# Designing a nanobody against a Kistimonas cupin domain-containing protein

Target: MNYKVTIEKNTRIPYTDLLAFADNGIASSTLLKTDTAEVCVMTLDEGEEISEHAVPKEVLIQVFEGRIAFTIDGEILDIRPGEIVRMAPQAPHSLRALEPSRMMLSLLSV

Starting nanobody, numbered sequentially like the target: QVQLVESGGGSAQPGGSLRLSCAVSGSIDNLQYMGWFRQAPGKQRELVARIITILSATNYADSVKGRFTISRDNGWNTVYLQSNSLKPEDSAVYYCNVAKLGPDGKSSSNYWGQGTQVTVSS

Computed backbone of the complex, before any changes:
């Protein structure tokens, strides 16, 4: 069993404390990982991209800060703070940060 | 400390292919991404491709999309760059790069290889 936890239990944590914006423009950190689930956070400077790919998992993305243009199954979705998007397994997707952005990704095996 | 050793550079004709490899040794705790940058004479070093640890998500420069493919082994001990449909403007020194998040959770530490030359004849 692959088990990893990087955040303190029973503690309120502001999302801005989870992961800083990195000098290289993109950063990520795993908050929790099990055999069937991974929850991580990412920070992206304005203009940073993740190229089109697909993963064999259900993915929920929560935007905490900034603004991200997602392309999922060829459709562009402009996601803002307080909004989520779900991607089905194997859906081709890419993204670009339109502003400095922070998001959480929850990846679930089905 | 992380040590990076590139291989697979060399000469190619336009339209040809090269496969670059980077052997990674040392601690990869707090790994953020591995990738390739390149630098031509008189130009700034630029991103070519990187793999981010989350989902093995990839990030390619526009100039190489559809032609180059980055990959890695399961253990993050080797990162590869398959460079297809090579053009003279791809000529550069290619550097393997590893980025790790520092202990403060904010700073990034970058590690670089010595570089490997790719030359595409005109």
């Amino acid at each position: 069993m692959n088990y990893k936890v990087t955040i303190e239990k029973n503690t309120r944590i502001p999302y801005t404390d989870l992961l800083a914006f990195a000098d290289n423009g993109i950063a990520s950190s795993t908050l929790l990982k099990t055999d069937t689930a991974e929850v991580c956070v990412m920070t992206l400077d304005e203009g940073e991209e993740i190229s089109e790919h697909a993963v064999p998992k259900e993915v929920l993305i929560q935007v905490f800060e900034g603004r991200i243009a997602f392309t999922i199954d060829g459709e562009i979705l402009d996601i803002r703070p307080g909004e989520i998007v779900r991607m089905a397994p194997q859906a081709p997707h890419s993204l670009r940060a339109l502003e400095p952005s922070r998001m959480m990704l929850s990846l679930l095996s089905v | 400390q992380v040590q990076l050793v590139e291989s697979g550079g060399g000469s190619a004709q336009p339209g040809g292919s090269l496969r670059l490899s980077c052997a990674v040794s040392g601690s990869i705790d707090n790994l953020q991404y591995m990738g390739w940058f390149r630098q031509a004479p008189g130009k700034q070093r630029e991103l070519v491709a990187r793999i981010i640890t989350i989902l093995s998500a990839t990030n390619y420069a526009d100039s190489v999309k559809g032609r180059f493919t980055i990959s890695r082994d399961n253990g993050w001990n080797t990162v590869y760059l398959q460079s297809n449909s090579l053009k003279p403007e791809d000529s550069a020194v290619y550097y393997c790069n590893v980025a790790k998040l520092g202990p403060d959770g904010k700073s990034s530490s970058n590690y670089w290889g010595q570089g490997t030359q790719v030359t595409v004849s005109s």

All structures and binding outcomes here are computed, not measured.

Round 1. If the binder carried I52V and G105V, would its predicted binding get stronger? No, it would weaken. Ile52 in the binder's CDR2 rests against target Ile26 and Ile50, while Gly105 in CDR3 only grazes the target. Shortening Ile52 may loosen a hydrophobic contact, but the variant cannot be placed reliably, and neither swap is tested alone.

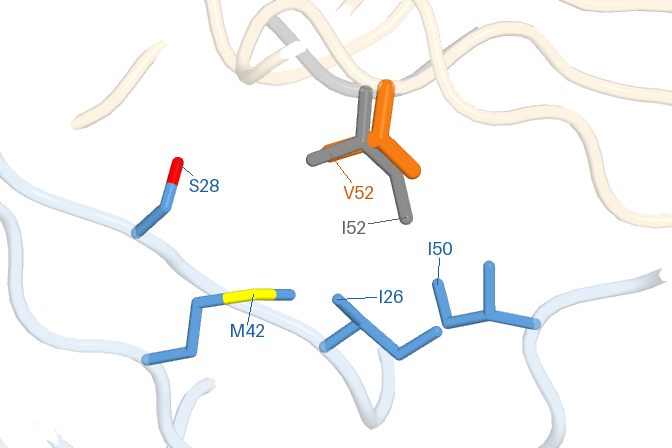
I52V near target Ile26 and Ile50, with the old side chain gray, the new one orange and target residues blue. Each close-up shows one of several predicted models, with close polar atoms joined by dashes; the text counts only contacts that most of the models share.

Round 2. True or false: with T58V and N59D, predicted binding falls below the incumbent's. False; it stays about level. Binder position 58 hydrogen-bonds to target Ser51 through its backbone, which valine can also do. Asp59 gives up Asn59's bond to the target's Glu49 backbone and sits near its like-charged Glu48, at no evident net cost.

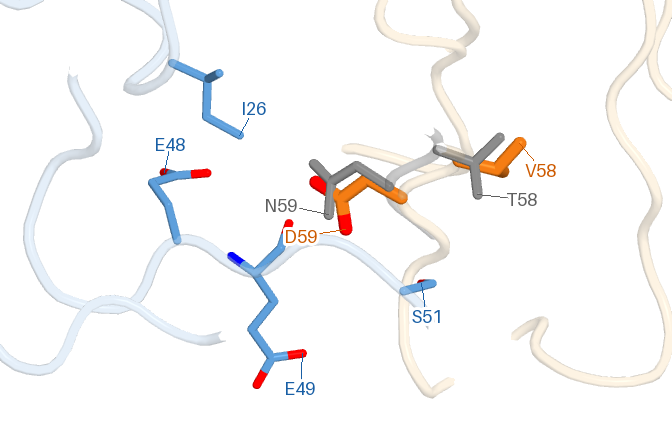
T58V and N59D with target Glu48, Glu49 and Ser51.

Round 3. Does the R50E variant retain less predicted affinity than the incumbent? Yes, far less. The binder's Arg50 lies against target Ile26 and forms a salt bridge with Glu48. No dependable pose emerges for the variant, but replacing that attraction with repulsion is the likely cause.

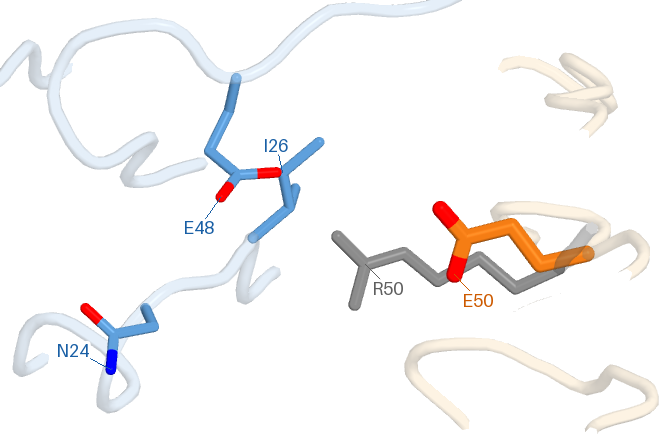
R50E with target Ile26 and Glu48.

Round 4. Does A57R push predicted affinity up or down? Down, sharply. The binder's Ala57 nestles against target Ile50 and His53. A long, charged arginine probably cannot fit there, though the model offers no trustworthy pose to show it.

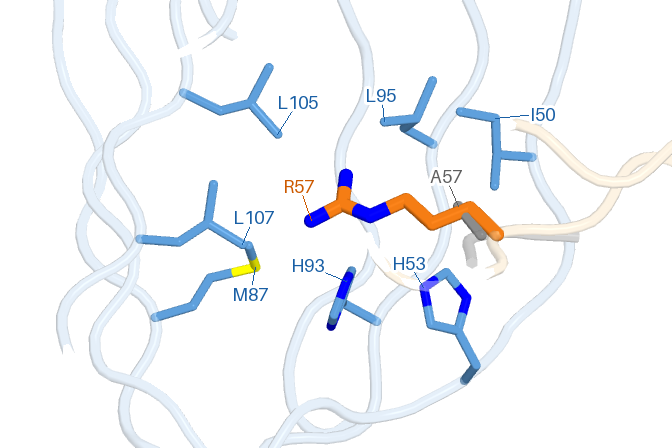
A57R with target Ile50, His53 and neighboring residues.

Round 5. Would G105R strengthen predicted binding? No, it would stay about the same. Where glycine only brushes the target, the binder's new arginine touches Thr6 and hydrogen-bonds to Ser29. It also approaches the target's positive Lys4, which may cancel those gains.

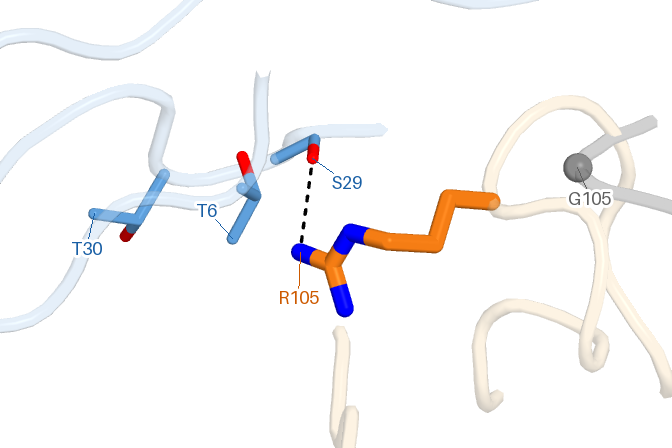
G105R with target Thr6, Ser29 and Thr30.

Round 6. True or false: with I54L and G105D, the binder is predicted to hold less well. False; it holds about as well. Binder Ile54 contacts target Ser28 and Cys40, and the equally hydrophobic leucine settles against Cys40, Met42 and Leu105. The binder's Asp105 hardly reaches the target.

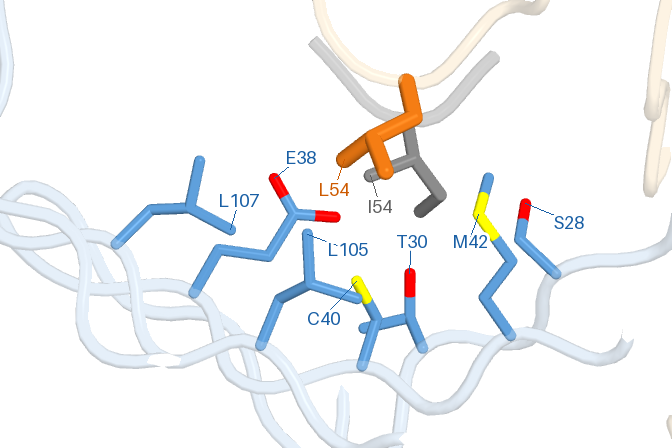
I54L with target Ser28, Cys40, Met42 and Leu105.

Round 7. Does the Q32I variant retain less predicted affinity? No, it holds more and becomes the incumbent. In the binder's CDR1, Ile32 keeps glutamine's contact with target Ala27 but loses its hydrogen bond to the Ser28 backbone. Binder Leu101 also meets target Ser29. A nonpolar partner for Ala27 seems worth more than the lost bond.

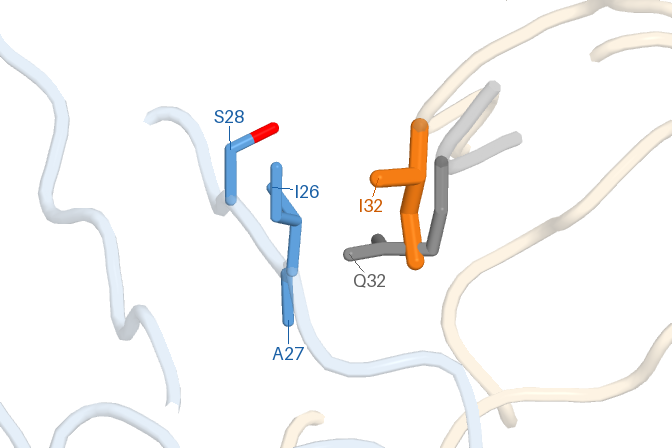
Q32I with target Ile26, Ala27 and Ser28.

Round 8. Which way do T53S and T58A move predicted affinity? Up, and both are carried forward. Binder Thr53 barely meets the target and Ser53 makes no lasting contact, while Ala58 keeps the backbone pairing with target Ser51. Nearby, binder Ile54 gains target Glu38, and binder Leu55 leaves target Val55 and Leu107 for His53. Smaller side chains may let CDR2 resettle, but neither swap can claim the gain alone.

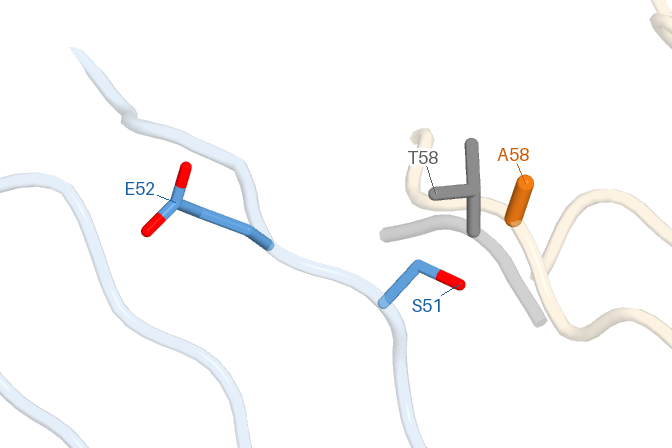
T58A with target Ser51 and Glu52.

Round 9. If the binder carried L55G and A58L, would predicted binding get stronger? No, it would weaken greatly. Binder Leu55 presses against target Ile50, His53 and Leu105, and glycine leaves only faint contacts. Leu58 preserves the backbone bonds to target Ser51, so lost hydrophobic bulk at 55 is the likelier cause.

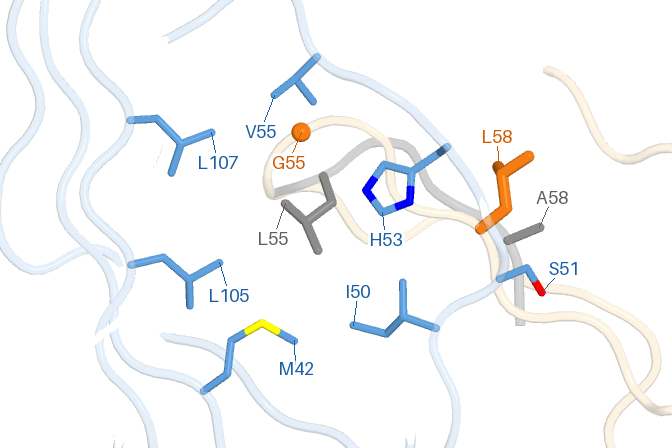
L55G and A58L with target Ile50, Ser51, His53 and Leu105.

Round 10. True or false: I54L with A58T lowers predicted affinity. False; it is about unchanged. Binder Leu54 keeps target Cys40 and Met42, exchanging Glu38 for Leu105, and Thr58 bonds to target Ser51 just as alanine does. Both positions seem to allow some variety.

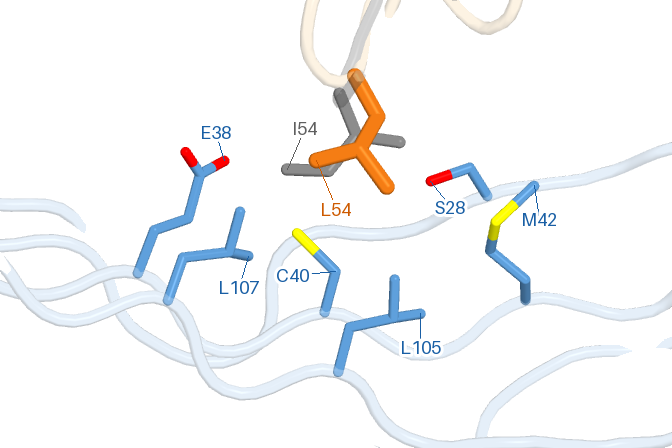
I54L with target Glu38, Cys40, Met42 and Leu105.

Round 11. Does the variant with A57I and N59D retain less predicted affinity? No, it holds more, and both swaps join the incumbent. Binder Ile57 keeps target His53 and also reaches Val55, suggesting room for nonpolar bulk where arginine fared badly. Binder Asp59 leaves the target's Glu49 backbone, rests on Ile50 and hydrogen-bonds to the backbone and side chain of Ser51. It makes none of these new contacts in round 2, so its value may depend on its neighbors.

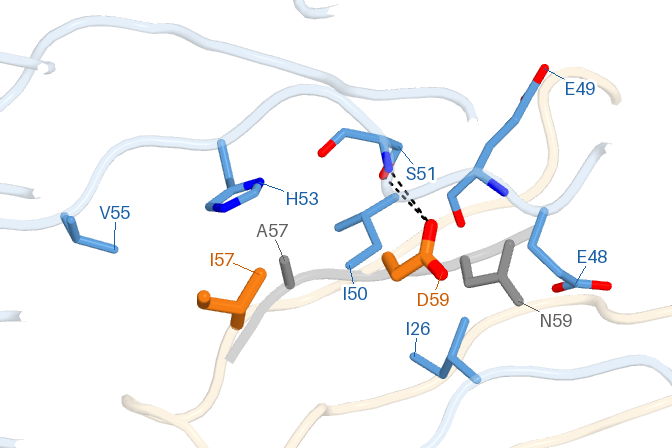
A57I and N59D with target Ile50, Ser51, His53 and Val55.

Round 12. Do K100I and G102S push predicted affinity up or down? Down. Neither CDR3 position holds a steady target contact before or after, yet binder Lys106 loses its backbone bond to target Ala20. The swaps may act indirectly, by reshaping the loop.

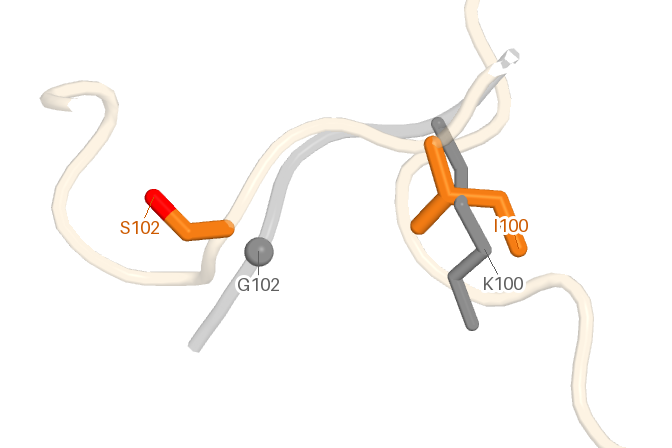
The binder's K100I and G102S swaps.

Round 13. Would I54L and K106G strengthen predicted binding? No, they would weaken it severely. Binder Lys106 lies against target Asp17 and hydrogen-bonds to the backbones of Asp17 and Ala20, whereas glycine merely skims Ala20 and Phe21. Binder Leu54 keeps only target Cys40, and the binder's Arg50 and Ile52 slip off target Ile26. Since I54L appears in two neutral pairs, suspicion falls mainly on K106G.

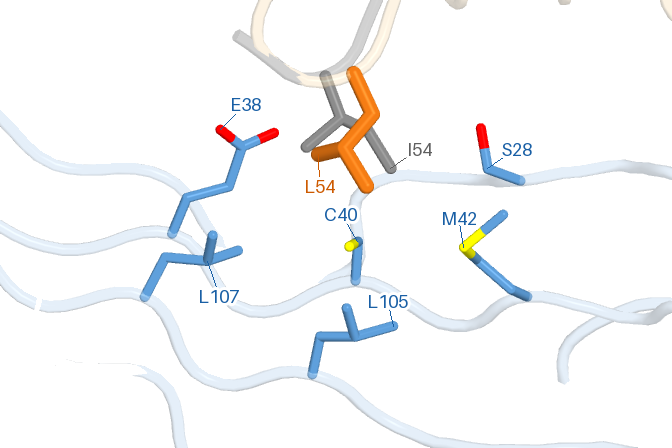
I54L with target Ser28, Cys40 and Met42.

Round 14. True or false: with K100I and S107M, predicted binding no longer matches the incumbent's. True, it is weaker. Binder Ser107 grazes target Ala20, but neither Met107 nor Ile100 finds a steady partner. Binder Lys106 loses its bond to the target's Asp17 backbone, again hinting at a disturbed loop.

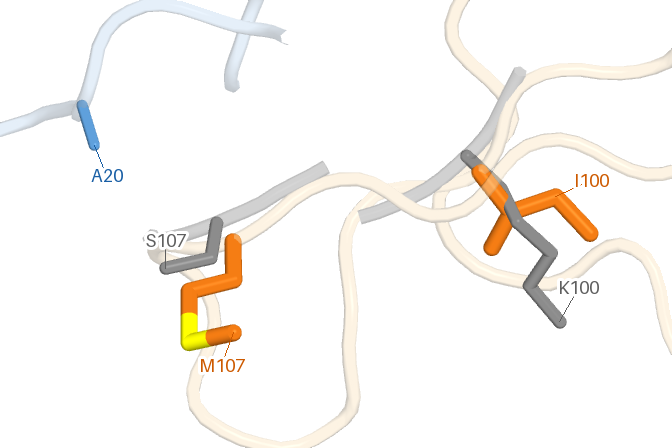
K100I and S107M with target Ala20.

Round 15. Does the variant with G102S and S107M retain less predicted affinity? Yes, much less. Neither new side chain engages the target, and the bond from binder Lys106 to target Asp17 again disappears. The contacts do not explain why this drop is so large.

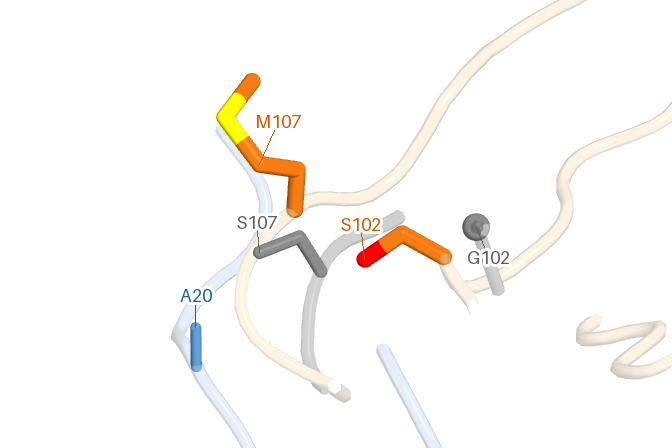
G102S and S107M with target Ala20.

Round 16. Which way does G105T move predicted affinity? Down. Binder Gly105 brushes target Leu18 and Ser29, and threonine brushes Leu18 and Leu19, which explains little. Arginine and aspartate are tolerated here in earlier designs, so branching close to the backbone, shared with round 1's valine, may be the trouble.

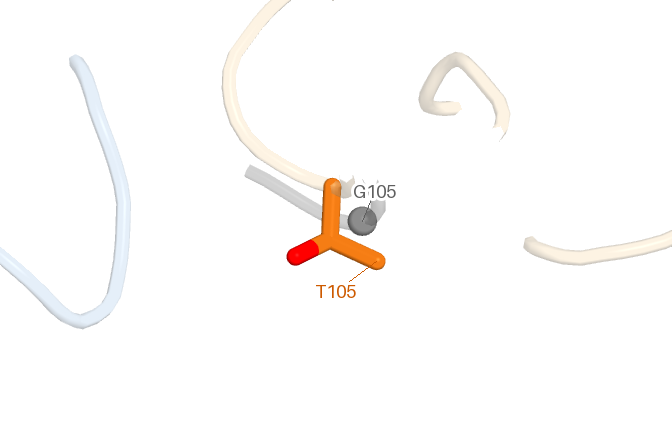
The binder's G105T swap.

Round 17. If the binder carried G102S alone, would predicted binding get stronger? No, it would weaken. Position 102 has no steady target contact either way, but binder Lys106 loses its bond to the target's Asp17 backbone. Glycine may permit a loop shape that holds Lys106 in place.

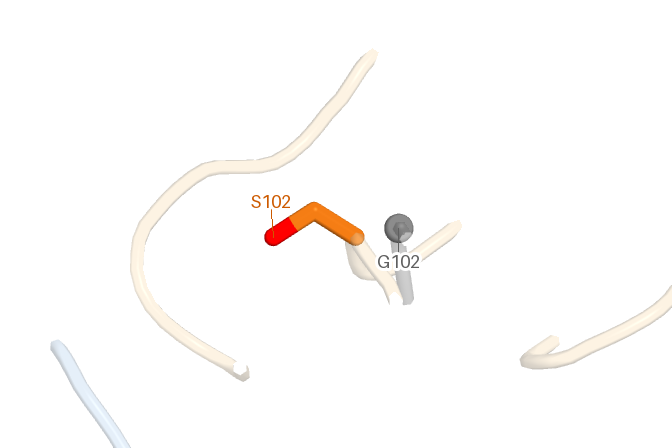
The binder's G102S swap.

The best design is round 11's, carrying Q32I, T53S, A57I, T58A and N59D, and it is predicted to bind far better than the start.

Final nanobody: QVQLVESGGGSAQPGGSLRLSCAVSGSIDNLIYMGWFRQAPGKQRELVARIISILSIADYADSVKGRFTISRDNGWNTVYLQSNSLKPEDSAVYYCNVAKLGPDGKSSSNYWGQGTQVTVSS

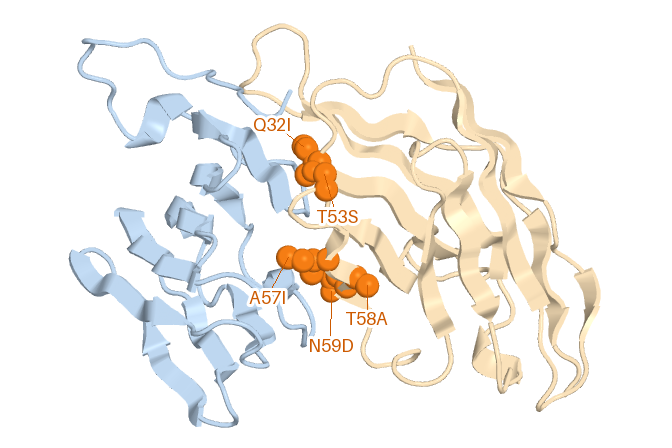
The final complex, with the target pale blue, the binder pale orange and side chains that differ from the start as orange spheres.

The predictions favor a hydrophobic CDR2, with binder Ile52 on target Ile26 and Ile50, isoleucine or leucine at 54 on target Cys40 and Met42, Leu55 on target Val55 and Leu107, and Ile57 on target His53 and Val55. In CDR1, they favor nonpolar Ile32 against target Ala27. The polar anchors are binder Arg50 with target Glu48, binder Asp59 with target Ser51, and binder Lys106 with target Asp17 and Ala20. Small residues at binder positions 53 and 58 are favored as a pair.

The predictions argue against a negative charge at binder position 50, arginine at 57, serine at 102 and threonine at 105. On evidence from paired swaps only, they also discourage trimming binder residues 52, 55 or 106, and placing large nonpolar side chains at 100 or 107, where they find no partner on the target.